# Nanobody substitutions at the surface of heat shock protein 15

A glutamate projects from a helix of heat shock protein 15, from Pseudomonadota, and accepts hydrogen bonds from both backbone and side-chain atoms of a nanobody's CDR2 loop. All structures and changes in binding described here are predicted, not measured.

Target sequence: MERIDKWLWAARFFKTRTLAKKMVEQGKIKVDGQKCKPSRNIAIGNHISIKKNDQLWEVKVLQMAEKRGSATIAQTLYEETAESIKNRESAILLSKMEYHSTPKPDKRPTKKQRRDIKSFKSQG

Starting nanobody: QVQLQESGGGLVQAGGSLRLSCTTSGRTFSFTIMSWFRQAPGEEREFVGAIARISGKTYYADSVKGRFTISRDNAKNTFYLQMNSLKTEDTAVYYCAADVLFPFDGTGKYKFYWGQGTQVTVSS

Modelled complex:
């Protein structure tokens, strides 16, 4: 059992515990769908929702950690949900469509490219 | 860290087929998009296509659409580029690349990992 603000820092979602605490206080973090205080205790199996840099991350807690270890160790503390990954995949792939479909030096998409991007966005 | 290794390059006659493989290792659960690029002598590296790891959605450059197919085998951490109806202008070094979301230290930026490349030569 561990405080959410400490866990977020140990899992490297935030550079400092103070920042993690601030983000929890600002409502950027939910535990099992509920807003919480920085002192909220979490357990293995809880689902953490993290709003960060205009992205929504959803992760399942796999392990507790009282220390902030290496990035490799931090990644063992959680597993991002398939839905969270799928949403981010769509954003990344869309970015690749826009970047690699735009001729240099004009990076505006063509009419066809706009239709393709719009169709991709309406999918699932 | 993510490591990428291409294989399957070689010499093939125009109109022929060739299948490239890209084996990935490391933090595969953080990994979202696999891409293929190519570079002909004296030219800039060119996007070929991409596949989303979870959803399976694909996107191809217009120059290869209908001739090339990207697929994945998540159990083997391997991605494939099936190249059919090959033309001499497809001659290039082919690179696989991975979009991996890290570091998790608050930046949220995707890191792009490259393989070493495999030569494909299409003779007339």
């Amino acid at each position: 059992m561990e405080r959410i603000d400490k866990w977020l820092w140990a899992a490297r979602f935030f550079k400092t515990r103070t920042l993690a605490k601030k983000m929890v206080e600002q409502g950027k973090i939910k535990v099992d769908g509920q807003k919480c205080k920085p002192s909220r205790n979490i357990a293995i199996g809880n689902h953490i929702s993290i709003k960060k840099n205009d992205q929504l991350w959803e992760v399942k807690v796999l392990q507790m950690a009282e220390k902030r270890g290496s990035a490799t160790i931090a990644q063992t503390l959680y597993e991002e949900t398939a839905e969270s990954i799928k949403n981010r995949e769509s954003a990344i792939l869309l970015s690749k469509m826009e970047y690699h479909s735009t001729p240099k030096p004009d990076k505006r998409p063509t009419k066809k490219q706009r239709r393709d991007i719009k169709s991709f966005k309406s999918q699932g | 860290q993510v490591q990428l290794q291409e294989s399957g390059g070689g010499l093939v006659q125009a109109g022929g087929s060739l299948r490239l493989s890209c084996t990935t290792s490391g933090r595969t659960f953080s990994f979202t998009i696999m891409s293929w690029f190519r570079q002909a002598p004296g030219e800039e590296r060119e996007f070929v296509g991409a596949i989303a790891r979870i959803s399976g959605k694909t996107y191809y450059a217009d120059s290869v659409k209908g001739r090339f197919t990207i697929s994945r085998d998540n159990a083997k951490n391997t991605f494939y580029l099936q190249m059919n109806s090959l033309k001499t202008e497809d001659t290039a070094v082919y690179y696989c690349a991975a979009d991996v979301l890290f570091p998790f230290d608050g930046t949220g930026k995707y890191k792009f990992y490259w393989g070493q490349g495999t030569q494909v030569t299409v003779s007339s």

Numbering is sequential along each chain and follows no antibody scheme. The glutamate is target E89, held by binder R53, I54 and S55. CDR1 lies against the same helix, while CDR3 reaches target R12, K52 and W57. Each trial modifies the reference, the best nanobody so far, and is compared with it.

## Trial 1: F104->D

F104 in CDR3 rests against target W57. Replacing it with aspartate is predicted to strengthen binding. D104 contacts target R12 instead, and the backbone of binder P103 gains a hydrogen bond to target K52. An acidic side chain plausibly suits these basic surroundings, although no salt bridge appears. The variant becomes the reference.

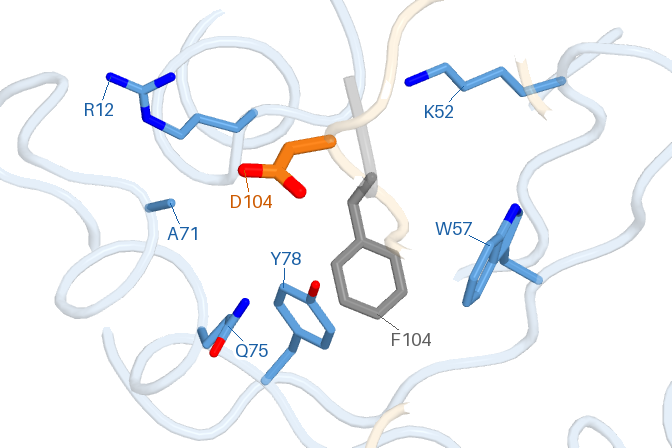
F104->D, with the old side chain gray, the new one orange and target residues, including R12, K52 and W57, blue. In every panel, a dashed line is a polar contact in that particular model; some don't hold up in repeat predictions, and the text doesn't count them.

## Trial 2: A52->L

A52 in CDR2 sits against target E89. Leucine here is predicted to weaken binding greatly, and the reference is kept. The variant cannot be placed reliably on the target, so its contacts are unknown. The larger side chain may crowd the loop that holds the glutamate.

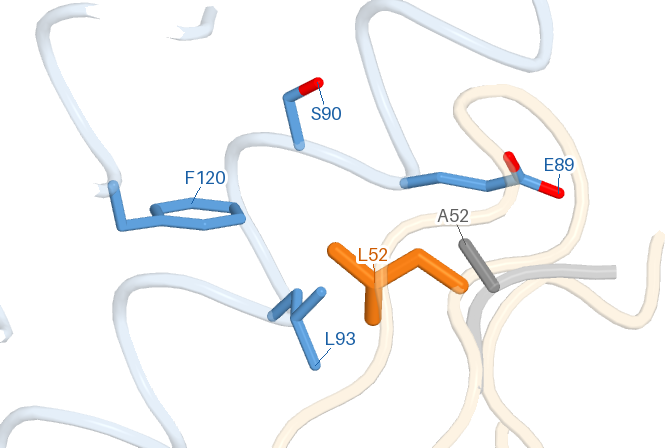
A52->L, overlaid on the earlier design's pose, with target E89, S90, L93 and F120.

## Trial 3: T32->L/G106->P

T32 in CDR1 only grazes target R88 and E89, and G106 in CDR3 brushes target N53. Together, leucine and proline are predicted to boost binding substantially, and both are carried forward.

L32 lies against target R88, E89 and I92, and the P106 backbone hydrogen-bonds to target N53. Binder S30 and Y110 gain hydrogen bonds to target Q75 and Q55, respectively. Leucine may fill space along the helix while proline stiffens CDR3, but their contributions cannot be separated.

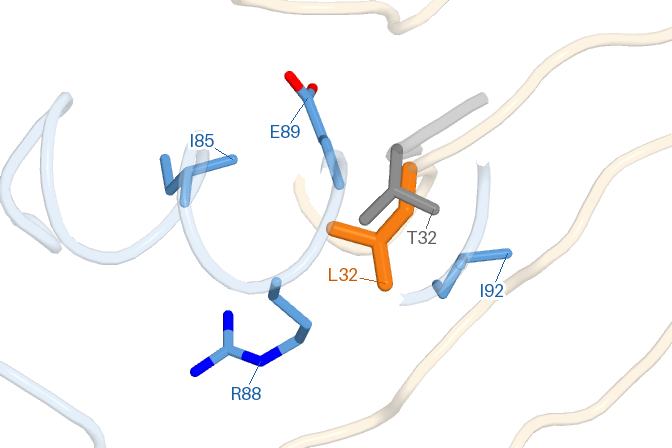
T32->L beside target I85, R88, E89 and I92.

## Trial 4: F31->L

F31 in CDR1 makes no lasting contact with the target. A change to leucine is predicted to strengthen binding, and L31 joins the reference. It has no consistent target partner either, so the contacts do not explain the gain.

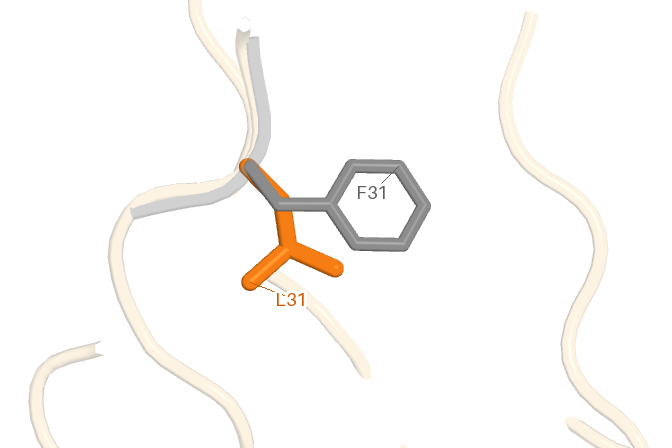
F31->L, with no target residue near enough to be drawn.

## Trial 5: D104->A/G108->L

In CDR3, D104 contacts target R12 and G108 lightly touches target N53. The double substitution is predicted to diminish binding sharply and is not kept. A104 makes only glancing contacts, L108 meets target W57, and hydrogen bonds from binder S30 and P103 disappear. Either the lost charge or the added bulk could be responsible.

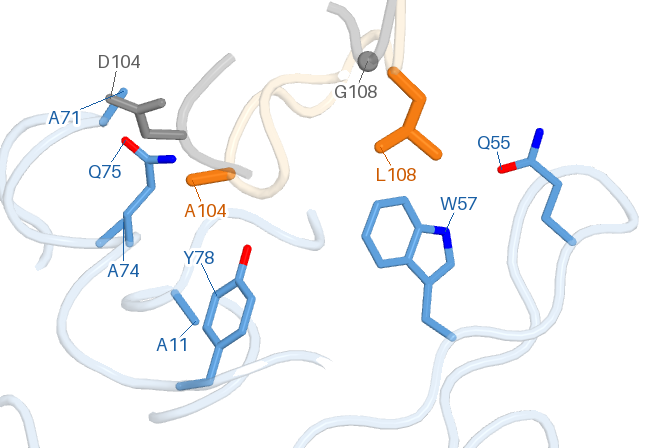
D104->A/G108->L, with the old binder overlaid on the new pose, near target W57, A71, Q75 and Y78.

## Trial 6: S30->T/D104->S

Binder S30 hydrogen-bonds to target Q75, while D104 lies against target R12. Introducing threonine and serine is predicted to weaken binding, so the reference stands. T30 loses the hydrogen bond, and S104 only skims target R12 and K52. Both losses may contribute, and the trial isolates neither.

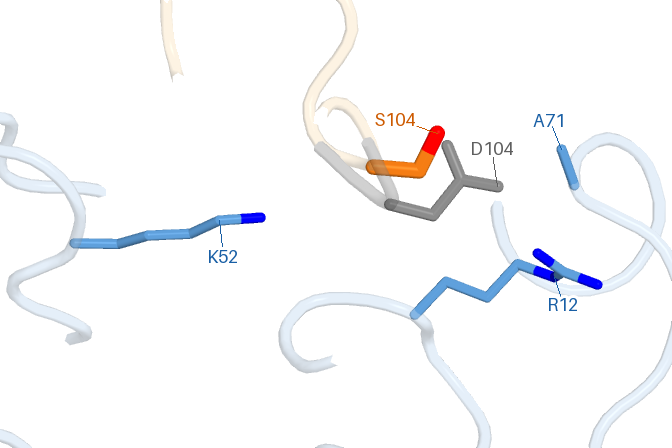
D104->S with target R12, K52 and A71.

## Trial 7: D104->G

This substitution removes the CDR3 side chain that meets target R12. The predicted effect is to weaken binding greatly, and D104 stays. G104 scarcely reaches the arginine, and binder S30, L32 and L101 each lose a contact. The result supports a role for aspartate here, although glycine's flexibility may also unsettle the loop.

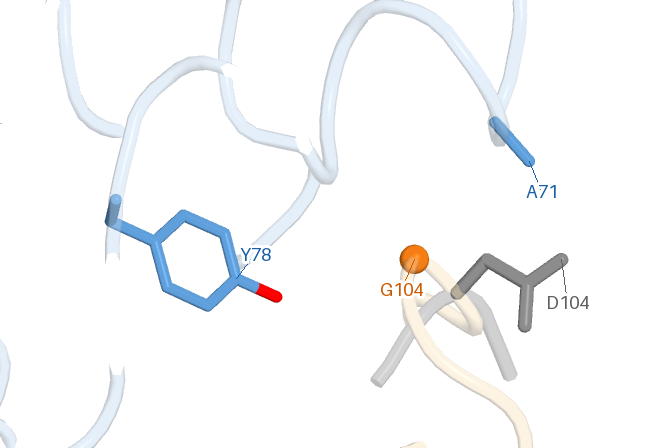
D104->G, with the old binder overlaid on the new pose, beside target A71 and Y78.

## Trial 8: I33->L

I33 in CDR1 spans target E89, I92, L93 and K96. Its isomer leucine is predicted to leave binding about the same, and the reference retains isoleucine. L33 keeps all these partners except E89, while binder L32 and Y110 lose some contacts. Similar hydrophobic coverage of the helix appears to be enough.

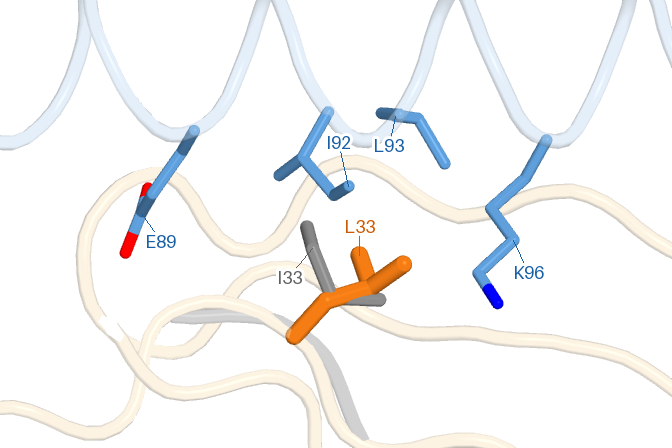
I33->L against target E89, I92, L93 and K96.

## Trial 9: I54->W

I54 in CDR2 nestles against target I85, K86 and E89, and its backbone hydrogen-bonds to that glutamate. Tryptophan is predicted to diminish binding markedly and is set aside. W54 keeps the backbone bond but loses target K86, and binder S30 loses its bond to target Q75. The bulky ring may fit poorly, at a cost that a new salt bridge between binder D104 and target R12 does not offset.

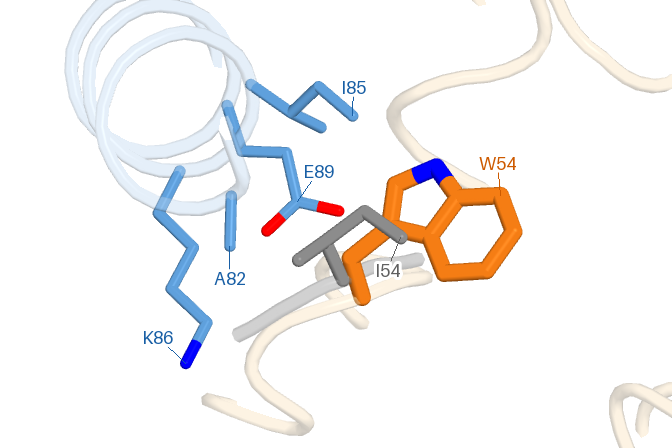
I54->W with target A82, I85, K86 and E89.

## Trial 10: I54->L

Leucine replaces the same isoleucine, which touches target I85, K86 and E89. This substitution is predicted to weaken binding greatly, so I54 remains. L54 reaches target A82 and keeps the backbone bond to E89, but no longer packs against the glutamate. The binder S30 hydrogen bond is again lost. Since leucine matches isoleucine in size, the position probably depends on shape, perhaps on branching close to the backbone.

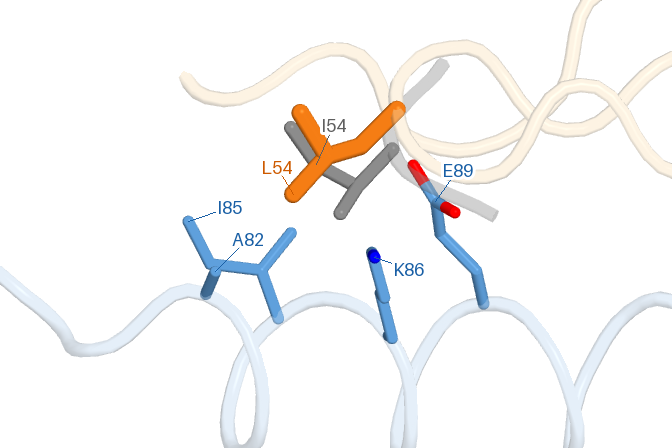
I54->L with target A82, I85, K86 and E89.

## Trial 11: P106->E

P106 in CDR3 hydrogen-bonds to target N53 through its backbone. With glutamate, predicted binding is essentially unchanged, and proline is retained. E106 preserves the bond and adds a contact with target K15. A backbone interaction can plausibly tolerate different side chains, and the rigid proline ring does not seem essential.

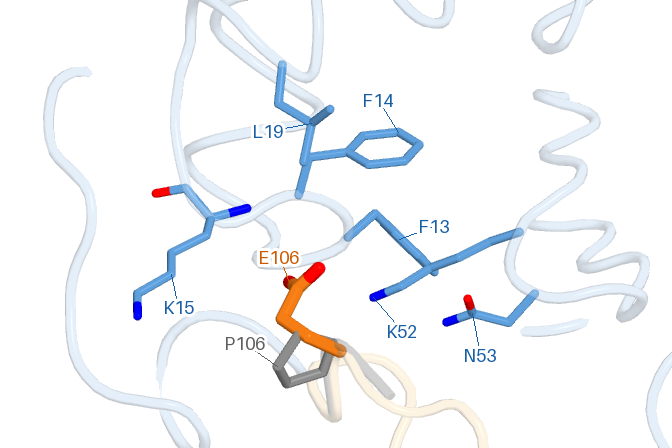
P106->E near target F13, K15, K52 and N53.

## Trial 12: A52->R/F112->E

A52 in CDR2 contacts target E89, and F112 in CDR3 just reaches target K96. The paired substitutions are predicted to diminish binding severely, and neither is adopted. No dependable pose emerges, even though each new charge complements the nearby target residue. Crowding at binder position 52 would also fit the leucine result, but E112 may share the responsibility.

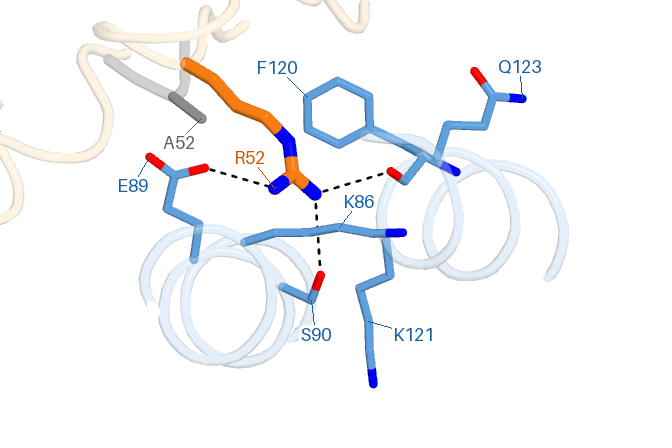
A52->R with target K86, E89, S90 and F120.

## Trial 13: R53->Y

R53 in CDR2 engages target E89 through a backbone hydrogen bond. Tyrosine is predicted to weaken binding, leaving the reference as it is. Y53 makes the same bond, so the contacts do not account for the decline. One possibility is that arginine provides longer-range attraction to the glutamate.

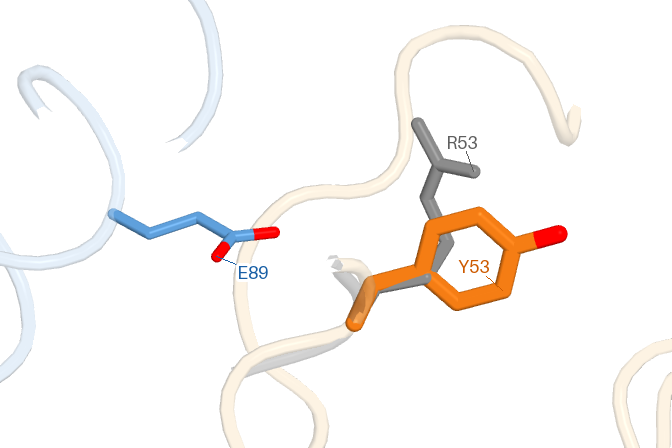
R53->Y beside target E89.

## Trial 14: S55->G

S55 in CDR2 touches target K86 and hydrogen-bonds to target E89 through both backbone and hydroxyl. A change to glycine is predicted to weaken binding sharply, and serine is kept. The variant's position on the target is uncertain. Removing the hydroxyl and loosening the backbone probably undermine the loop's hold on the glutamate.

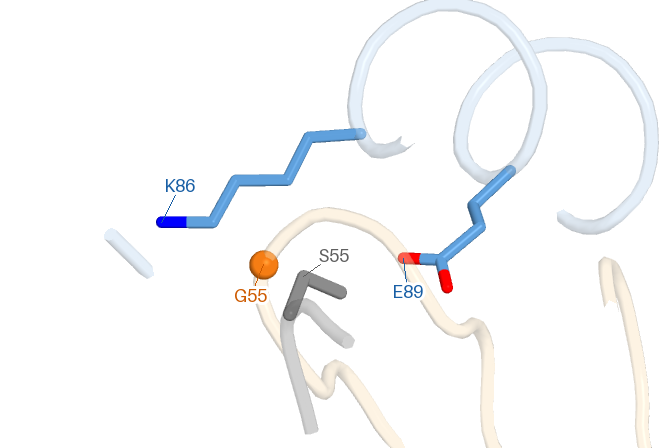
S55->G, overlaid on the earlier design's pose, with target K86 and E89.

## Trial 15: Y110->P

Y110 in CDR3 hydrogen-bonds to target Q55 and lies across target R88 and I92. Proline is predicted to diminish binding and is not carried forward. P110 retains only the I92 contact, and binder L101 also parts from target Q55. Tyrosine's reach and hydroxyl likely let it link the target's helix and strand in a way proline cannot.

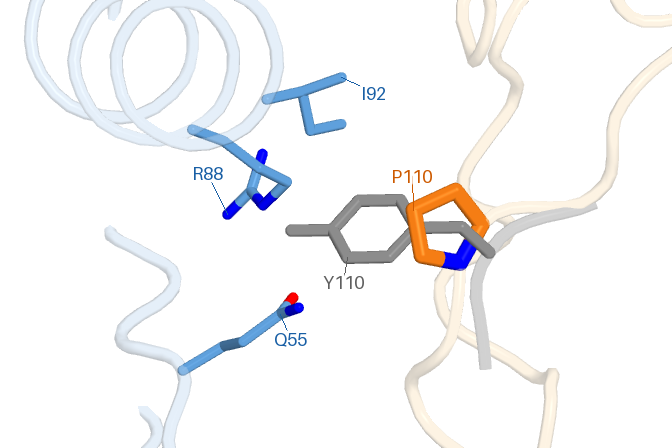
Y110->P with target Q55, R88 and I92.

## Trial 16: K57->T

K57 in CDR2 contacts target F120 and Q123 and hydrogen-bonds to the latter's backbone. Threonine is predicted to make little difference to binding, so lysine stays. T57 touches target L93 instead. Either this contact compensates, or the interactions near the target's C terminus contribute little.

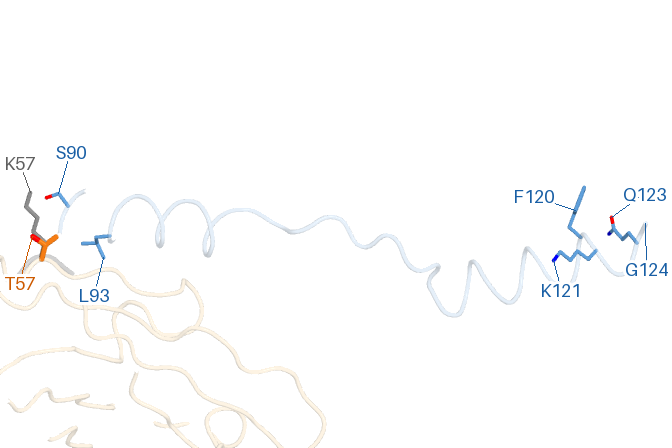
K57->T near target L93, F120 and Q123.

## Trial 17: A50->V

A50 in CDR2 makes only marginal contact with target L93 and K96. Valine is predicted to weaken binding substantially, and the reference keeps alanine. V50 packs against both residues, but the pose shifts and binder Y110 loses its contacts with target Q55 and R88. The added methyl groups seem to act as a wedge, gaining local contact at the expense of the wider fit.

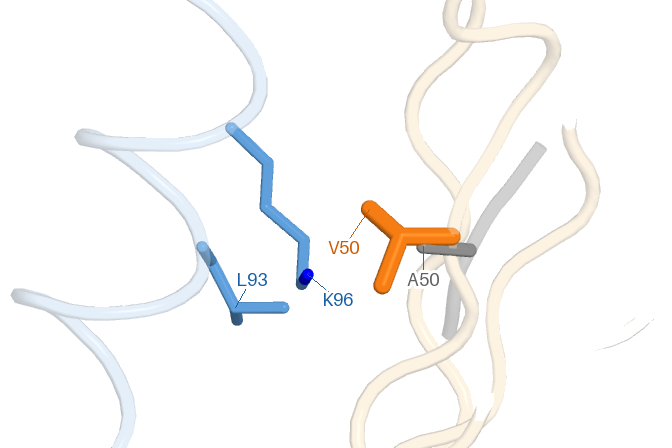
A50->V beside target L93 and K96.

## Trial 18: K57->A

Alanine truncates the binder lysine that reaches target F120 and Q123. Predicted binding stays about level, and the reference is unchanged. A57 only brushes target L93, with little to replace the lost contacts. Together with the threonine result, this suggests that the lysine's interactions add little.

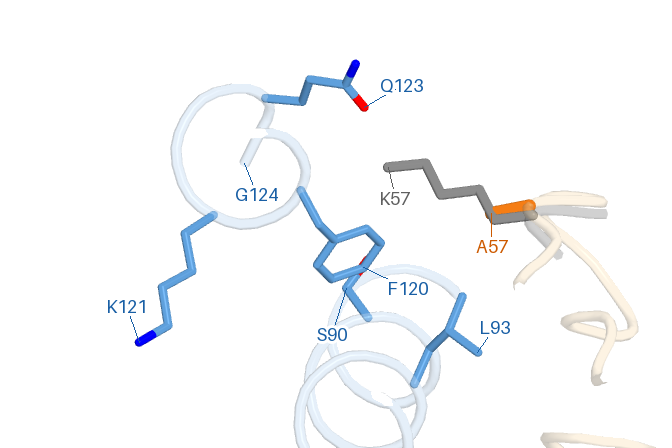
K57->A near target L93, F120 and Q123.

## The final design

The best design overall is the reference established in trial 4, carrying F31->L/T32->L/F104->D/G106->P. Together, these substitutions are predicted to strengthen binding greatly over the starting nanobody, and the interface is modelled with confidence.

Final nanobody: QVQLQESGGGLVQAGGSLRLSCTTSGRTFSLLIMSWFRQAPGEEREFVGAIARISGKTYYADSVKGRFTISRDNAKNTFYLQMNSLKTEDTAVYYCAADVLFPDDPTGKYKFYWGQGTQVTVSS

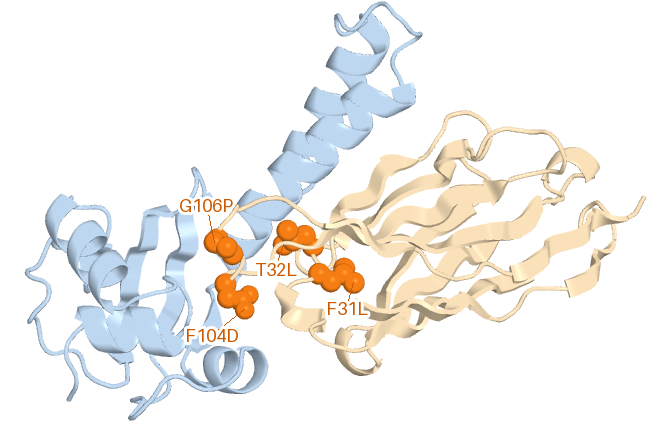
The final complex, with the target pale blue, the binder pale orange and side chains that differ from the start shown as orange spheres.

## What this target wants from a binder

The predictions favor a closely fitted CDR2 around target E89, with backbone hydrogen bonds from binder positions 53 to 55. Among the residues tried, they prefer arginine at 53, isoleucine at 54 and serine at 55, supported by small alanines at 50 and 52.

Along the same helix, aliphatic side chains at binder positions 32 and 33 cover the surface around target I92, and either isoleucine or leucine serves at 33. The benefit of L32 is seen only together with P106, and the preference for leucine at 31 is unexplained. In CDR3, the predictions favor aspartate at 104 beside target R12, and tyrosine at 110 reaching target Q55, R88 and I92. Binder D99 also forms a salt bridge with target K96, though no trial tests it.

Binder positions 57 and 106 tolerate the alternatives tried. The changes to avoid for predicted binding are extra bulk at 50 or 52, a different shape at 54, and loss of the serine hydroxyl at 55, the carboxylate at 104 or the tyrosine side chain at 110.